# Side-chain replacements in a nanobody against a bacterial translation initiation factor

The target was a bacterial translation initiation factor, possibly a single domain of it. The site was a helical surface with a neighbouring loop, and the binder was a nanobody (VHH).

Target sequence: MAKLRIEKAGRGGKTVTVVDGLPRNEVFLRELLQELKRACGCGGAVRETAIELQGDLRDRVRDHLTGKGHAVKG

Starting nanobody: QVQLQESGGGLVQAGGSLRLSCAASGRTSSNLIFAWFRQTPGKEREFVAAITYPTGFTLYADSVKGRLTISRGNAKNTVSLQMNVLKPDDTAVYYCAADDNTESIYEFYWGQGTQVTVSS

The predicted pose of the binder on its target:
Amino acid sequence: MAKLRIEKAGRGGKTVTVVDGLPRNEVFLRELLQELKRACGCGGAVRETAIELQGDLRDRVRDHLTGKGHAVKG
Amino acid sequence: QVQLQESGGGLVQAGGSLRLSCAASGRTSSNLIFAWFRQTPGKEREFVAAITYPTGFTLYADSVKGRLTISRGNAKNTVSLQMNVLKPDDTAVYYCAADDNTESIYEFYWGQGTQVTVSS
Repeated sequence: MAKLRIEKAGRGGKTVTVVDGLPRNEVFLRELLQELKRACGCGGAVRETAIELQGDLRDRVRDHLTGKGHAVKG
Repeated sequence: QVQLQESGGGLVQAGGSLRLSCAASGRTSSNLIFAWFRQTPGKEREFVAAITYPTGFTLYADSVKGRLTISRGNAKNTVSLQMNVLKPDDTAVYYCAADDNTESIYEFYWGQGTQVTVSS
């Protein structure tokens, strides 16, 4: 189950959307990151076992993943 | 510790279909990621599709969306890749891959590969 939250990153306090609760596989996370970047039109990165996307993109990420039939919280 | 065995490859005419299967054996957990990759000579191995256990979360490369479908197989720890409307560009060795560890990020275990050849 994907879990969404907002964080403030770094000293600048930039808003990031964190997508957690994902499979712990580097290839899978990288491919999902690319899919989400295309779907949301944003920058992002894999951080250990989570995906960080630039901005408050919870609604877009939720819509994209649920549209694919995947469970999302947050 | 995971062994993977692919099957179902072969020769097919453009526009045709094939169904690949992959079975994982050895030490497996209830949390598996299966993936298919493909490789043509002289190119890097390309991601095709992935599916997770037990959730069934799927991912596809853009080049195969709508034509290839990854799904759970009939037996435990198996996956299938249904390949429809095949094109000559789909010709490649297809590799099954699996990751059976949920504690940290790991690289895939790989099968030996099965050849898919699509003739025009």

Every structure and binding change here was computed, not measured. Numbering runs sequentially along each chain, without an antibody scheme.

In the starting model, the nanobody's CDR2 loop covered target Phe28, Leu32, Leu65 and His70, while CDR3 lay along the target loop carrying Arg24 and Asn25. Framework residues met target Val27, Glu31, Glu35 and Arg38. Each mutant was compared with its parent, meaning the best design up to that point.

## 1. Thr58Ile and Leu59Gln

After Thr58Ile and Leu59Gln in CDR2, the nanobody was predicted to hold the target far more loosely than the parent did. Thr58 had hydrogen-bonded through its backbone to target Lys68, and Leu59 had packed against target Phe28, Glu31 and Leu32. The mutant could not be placed reliably. A polar amide may suit that largely greasy patch poorly, but either replacement could have been responsible. Both were dropped.

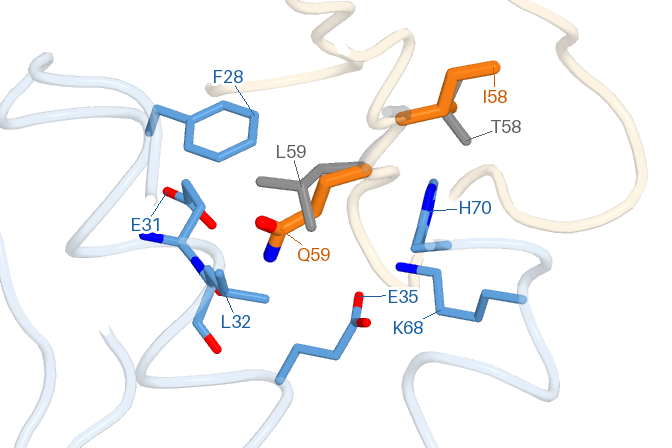
Thr58Ile and Leu59Gln laid onto the parent's pose near target Phe28, Leu32 and Lys68, with old side chains gray, new ones orange and target residues blue. Only one of the repeated predictions is pictured each time, with dashes for its possible hydrogen bonds; the discussion ignores those that don't recur across predictions.

## 2. Phe108His

The Phe108His variant, altered in CDR3, was predicted to be a weaker binder than the parent. Phe108 had rested on target Asn25 and Val27, whereas the histidine version had no dependable binding geometry. Histidine keeps a flat ring but is smaller and more polar, probably making it a poorer cover for valine. Phenylalanine stayed.

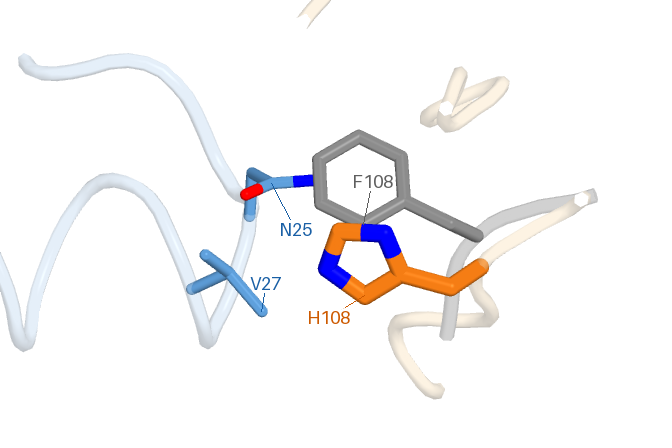
Phe108His beside target Asn25 and Val27.

## 3. Phe57Met and Ile105Leu

For Phe57Met with Ile105Leu, predicted binding was about steady. In CDR2, methionine kept the phenylalanine's contacts with target Phe28 and His70 but lost Leu32 and Leu65. In CDR3, Ile105 had touched target Arg24, Asn25 and Glu26, while leucine made no consistent contact. These losses did not explain the level result. The parent was kept.

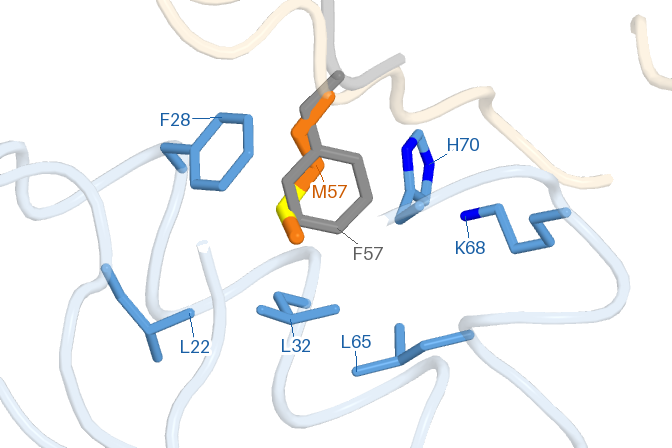
Phe57Met among target Phe28, Leu32, Leu65 and His70.

## 4. Phe108Leu

When introduced into the parent, Phe108Leu impaired predicted binding. The ring's packing on target Asn25 and Val27 gave way to an uncertain pose. Leucine is thoroughly nonpolar, so hydrophobicity alone apparently did not satisfy this position. It was discarded.

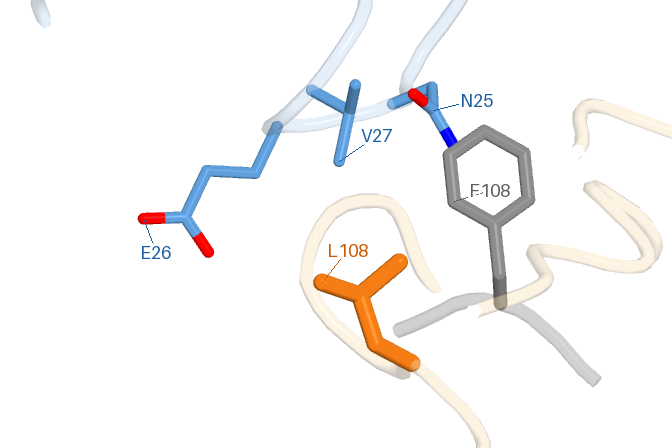
Phe108Leu near target Asn25, Glu26 and Val27.

## 5. Thr52Ile and Tyr106Glu

Against the parent, Thr52Ile with Tyr106Glu was computed to be roughly neutral for binding. Ile52 in CDR2 packed on target Pro23 and Phe28, just as threonine had. In CDR3, Tyr106's backbone hydrogen bond to target Asn25 was lost, and glutamate only grazed Arg24 and Asn25.

Elsewhere, binder Phe57 reached target Lys68, and binder Lys65 no longer sat near the like charge of target Arg38. Gains and losses may have cancelled. Neither replacement was retained.

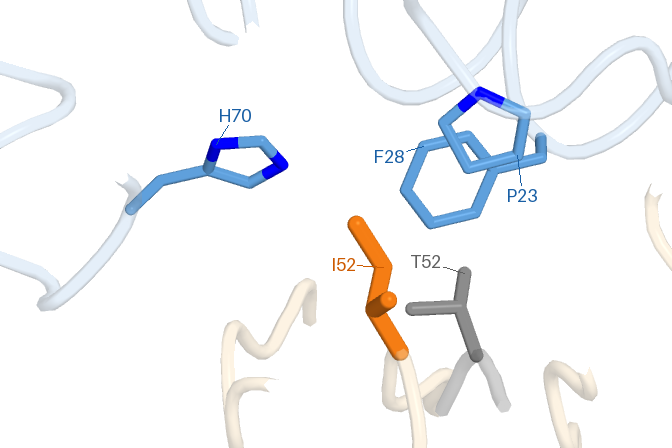
Thr52Ile beside target Pro23, Phe28 and His70.

## 6. Phe108Ile

After Phe108Ile, the modelled grip on the target was looser than the parent's. No trustworthy arrangement emerged to replace the packing on target Asn25 and Val27. Together with histidine and leucine, this suggested that the position needed a large, flat and nonpolar side chain. Phe108 remained.

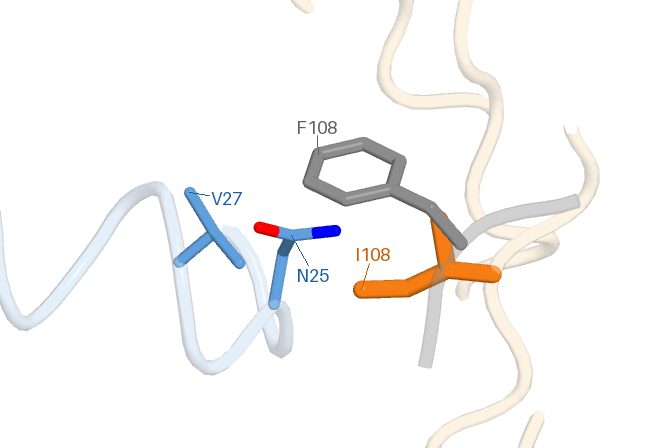
Phe108Ile next to target Asn25 and Val27.

## 7. Tyr106Ser

The Tyr106Ser variant was built from the parent and was predicted to be the stronger binder. Tyrosine had made a backbone hydrogen bond to target Asn25. Serine instead bonded to the backbone of target Arg24 through both its own backbone and its hydroxyl. A short polar side chain plausibly let CDR3 fit closely against the target's main chain. This mutant became the parent.

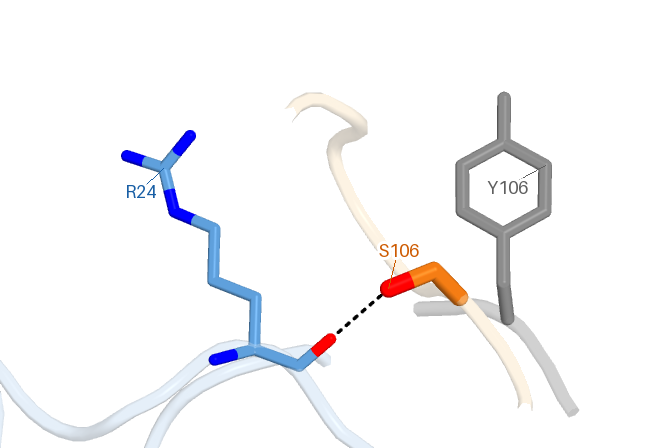
Tyr106Ser with target Arg24.

## 8. Phe57His and Phe108Val

For Phe57His with Phe108Val, predicted binding was much lower, and the complex had no well-defined pose. Phe57 had covered target Phe28, Leu32, Leu65 and His70, and Phe108 had covered Asn25 and Val27. Valine at 108 was a likely contributor, given the earlier results there, so the cost of His57 itself remained unknown. Both were rejected.

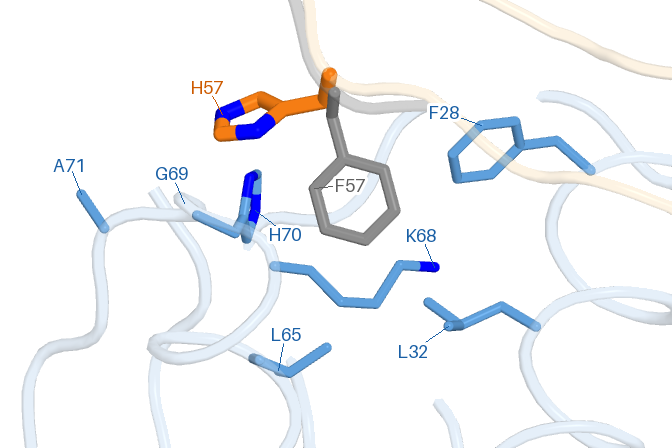
Phe57His laid onto the parent's pose near target Phe28, Leu32, Leu65 and His70.

## 9. Asp99Glu

Introducing Asp99Glu into CDR3 weakened predicted binding. Aspartate had hydrogen-bonded to target Asn25, while glutamate merely brushed Arg24 and Asn25. The charge was unchanged, so the extra methylene probably moved the carboxylate out of bonding position. Asp99 was kept.

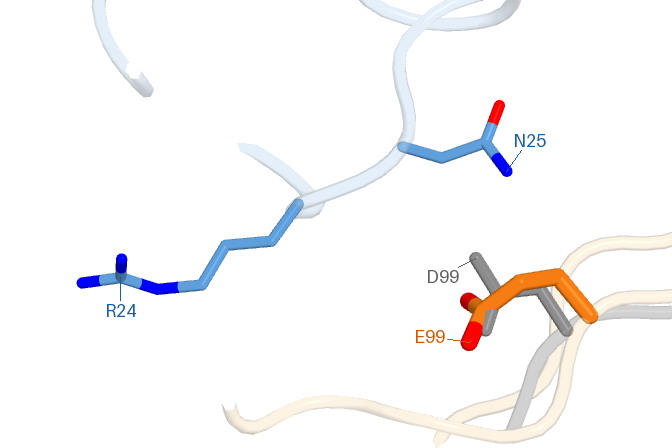
Asp99Glu beside target Arg24 and Asn25.

## 10. Leu59Val and Ser104Tyr

Compared with the parent, Leu59Val with Ser104Tyr was computed to be strongly positive for binding. Valine packed on the same target residues as leucine: Phe28, Glu31 and Leu32. Tyr104 in CDR3, like the serine before it, hardly touched target Arg24.

Target Val27 exchanged binder Phe37 for Phe47 as a packing partner, and binder Thr52 picked up target Pro23. The nanobody may have settled slightly differently, but the contacts did not account for so large a gain or show which replacement caused it. Both went into the new parent.

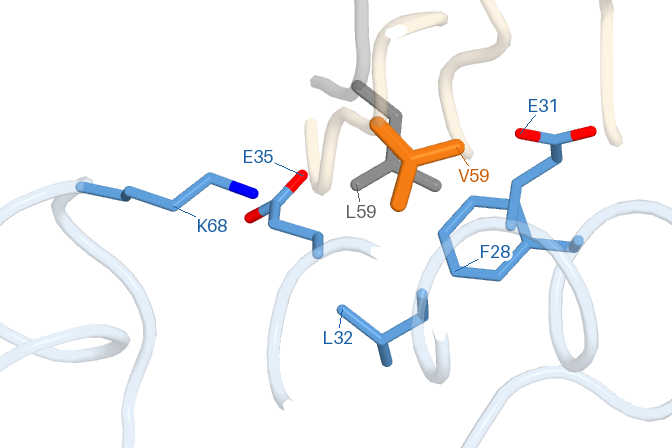
Leu59Val against target Phe28, Glu31 and Leu32.

## 11. Asp99Tyr

After Asp99Tyr, the nanobody was expected to hold the target far less tightly than the parent. Aspartate had supplied a hydrogen bond to target Asn25, and with tyrosine the pose became unreliable. As with glutamate, a longer side chain seemed not to fit, and this one also added bulk and removed the charge. It was dropped.

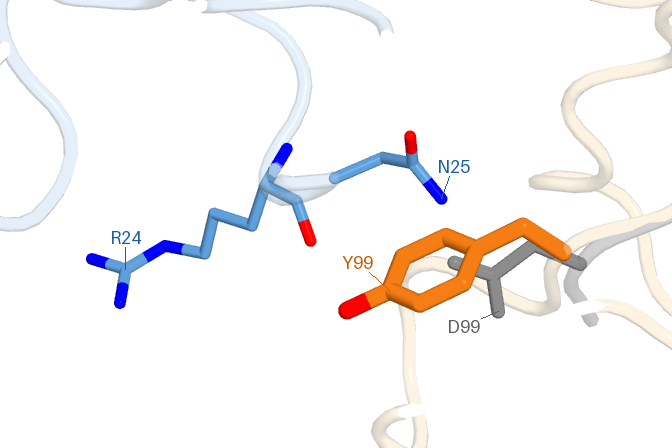
Asp99Tyr laid onto the parent's pose near target Arg24 and Asn25.

## 12. Pro54Asp and Glu103Asp

The variant carrying Pro54Asp and Glu103Asp was predicted to be a much weaker binder, with no credible placement on the target. In the parent, Pro54 in CDR2 had no lasting target contact and Glu103 in CDR3 only skimmed target Arg24, so lost contacts explained little. Proline restricts the backbone and may have held CDR2 in shape, though that was not tested alone. The parent stood.

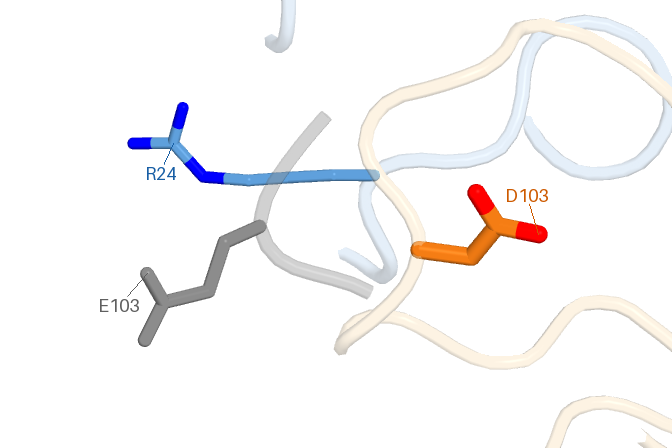
Glu103Asp laid onto the parent's pose near target Arg24.

## 13. Val59Leu and Thr102Ile

For Val59Leu with Thr102Ile, modelled binding was lower. Leucine kept valine's contacts with target Phe28, Glu31 and Leu32. In CDR3, Thr102 had no regular target contact, whereas isoleucine packed on Pro23 and made a backbone-to-backbone hydrogen bond with Arg24. Binder Ile33 also reached target Phe28, and Ser106 gained a backbone bond with Arg24.

However, the packing shift of mutant 10 reversed: target Val27 returned from Phe47 to Phe37, and Thr52 lost target Pro23. That hinted at a preference for valine at 59, although Ile102 confounded the comparison. Despite the added contacts, neither replacement was kept.

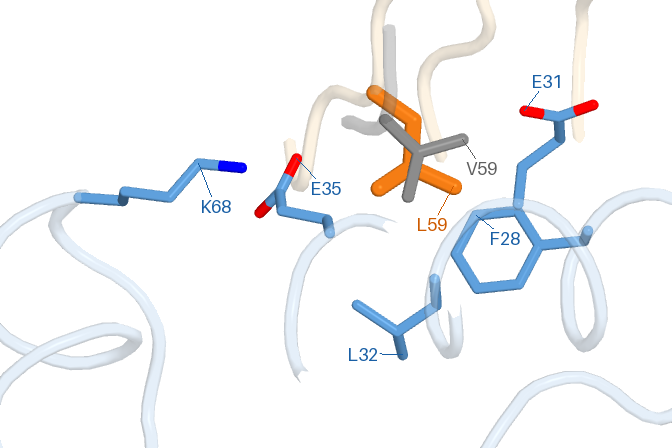
Val59Leu against target Phe28, Glu31 and Leu32.

## 14. Glu103Ser

When introduced into the parent, Glu103Ser had essentially no effect on predicted binding. Glutamate had made only glancing contact with target Arg24, and serine hydrogen-bonded to it through the binder's backbone. Such a bond needs no particular side chain, and the acid apparently contributed little. The parent kept Glu103.

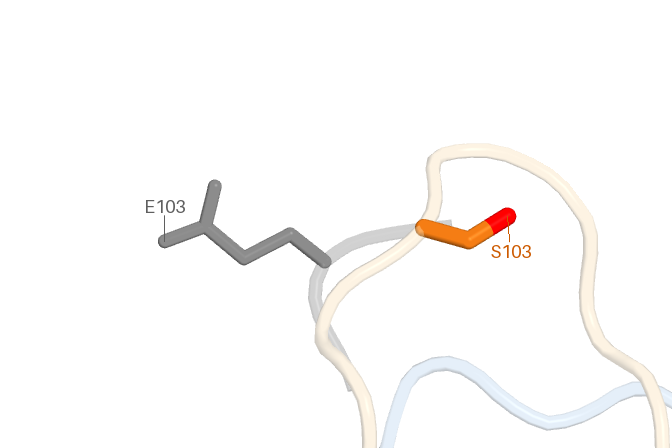
Glu103Ser, with the parent laid onto the mutant's pose and no target residue near enough to draw.

## 15. Asn101Gln

Relative to the parent, Asn101Gln in CDR3 was computed to be positive for binding. Asparagine had scarcely reached target Arg24. Glutamine packed against it, hydrogen-bonded to its backbone and made another bond to it from the binder's own backbone. Ser106's side-chain bond to the Arg24 backbone also reappeared. Here an extra methylene probably gave the amide the reach it needed. This mutant became the parent.

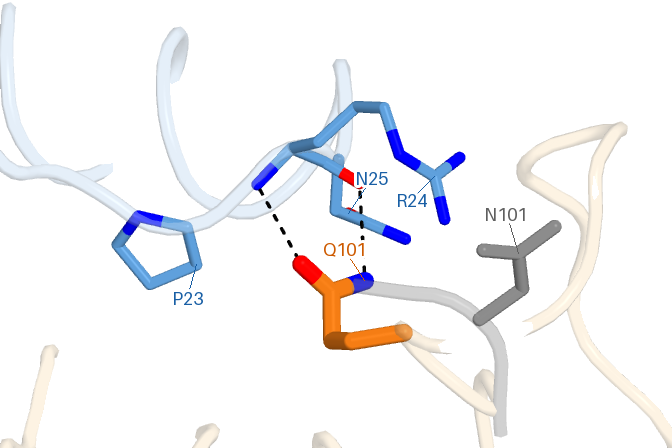
Asn101Gln beside target Pro23, Arg24 and Asn25.

## 16. Ile33Leu

After Ile33Leu in CDR1, the nanobody was predicted to hold on about as tightly as the parent. Leucine kept isoleucine's packing on target Pro23 and Asn25 and added Phe28, which binder Thr52 lost. Binder Asp99 gained a salt bridge and Asp100 a backbone hydrogen bond with target Arg24, while Gln101 reached Pro23. The contacts did not show why these additions brought no benefit. Ile33 was retained.

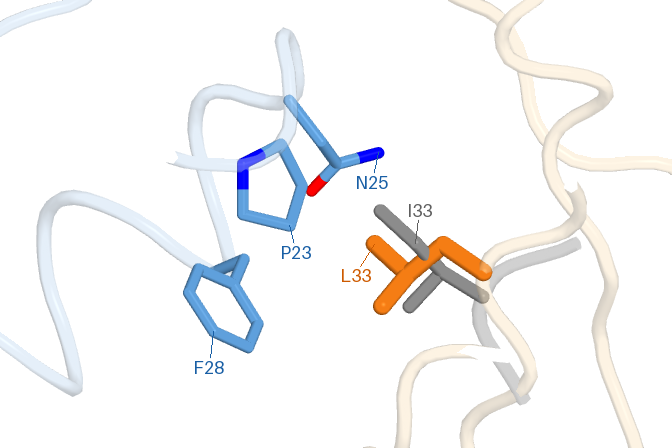
Ile33Leu near target Pro23, Asn25 and Phe28.

## The best design and what the target wanted

Mutant 15 was the best overall, carrying Leu59Val, Asn101Gln, Ser104Tyr and Tyr106Ser. It was predicted to bind far better than the starting nanobody, with a confidently modelled interface.

Final nanobody: QVQLQESGGGLVQAGGSLRLSCAASGRTSSNLIFAWFRQTPGKEREFVAAITYPTGFTVYADSVKGRLTISRGNAKNTVSLQMNVLKPDDTAVYYCAADDQTEYISEFYWGQGTQVTVSS

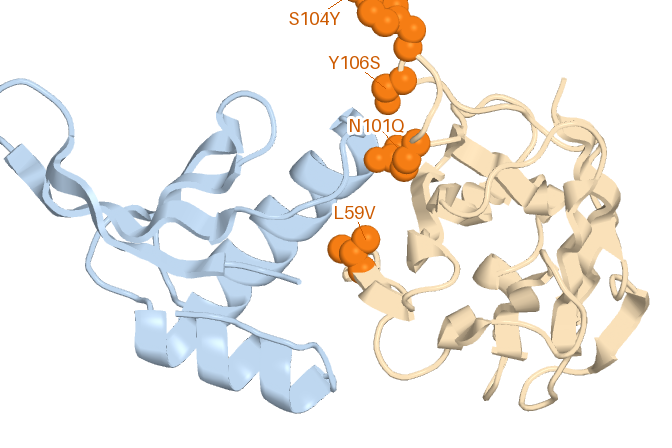
The final complex, with the target pale blue, the nanobody pale orange and side chains differing from the start as orange spheres.

On the helical surface, the predictions favored mostly nonpolar cover. Binder Ala50, Thr52, Phe57 and Val59 surrounded target Phe28, while Phe47 and Phe108 covered Val27. Position 108 preferred phenylalanine to every alternative tried. Val59 was favored together with Tyr104, without either earning separate credit. At the edge, binder Asp62 formed a salt bridge with target Arg38, though it was never varied.

Along the target loop, the predictions favored polar side chains of the right length: aspartate at 99 for Asn25, and glutamine at 101 and serine at 106 for the backbone of Arg24. Positions 33 and 103 tolerated leucine and serine respectively.

The predictions argued against smaller residues at 108 and longer ones at 99, and gave reason for caution about a polar residue at 59 or losing Pro54, both tested only in pairs. Extra contacts alone were no guarantee of stronger predicted binding.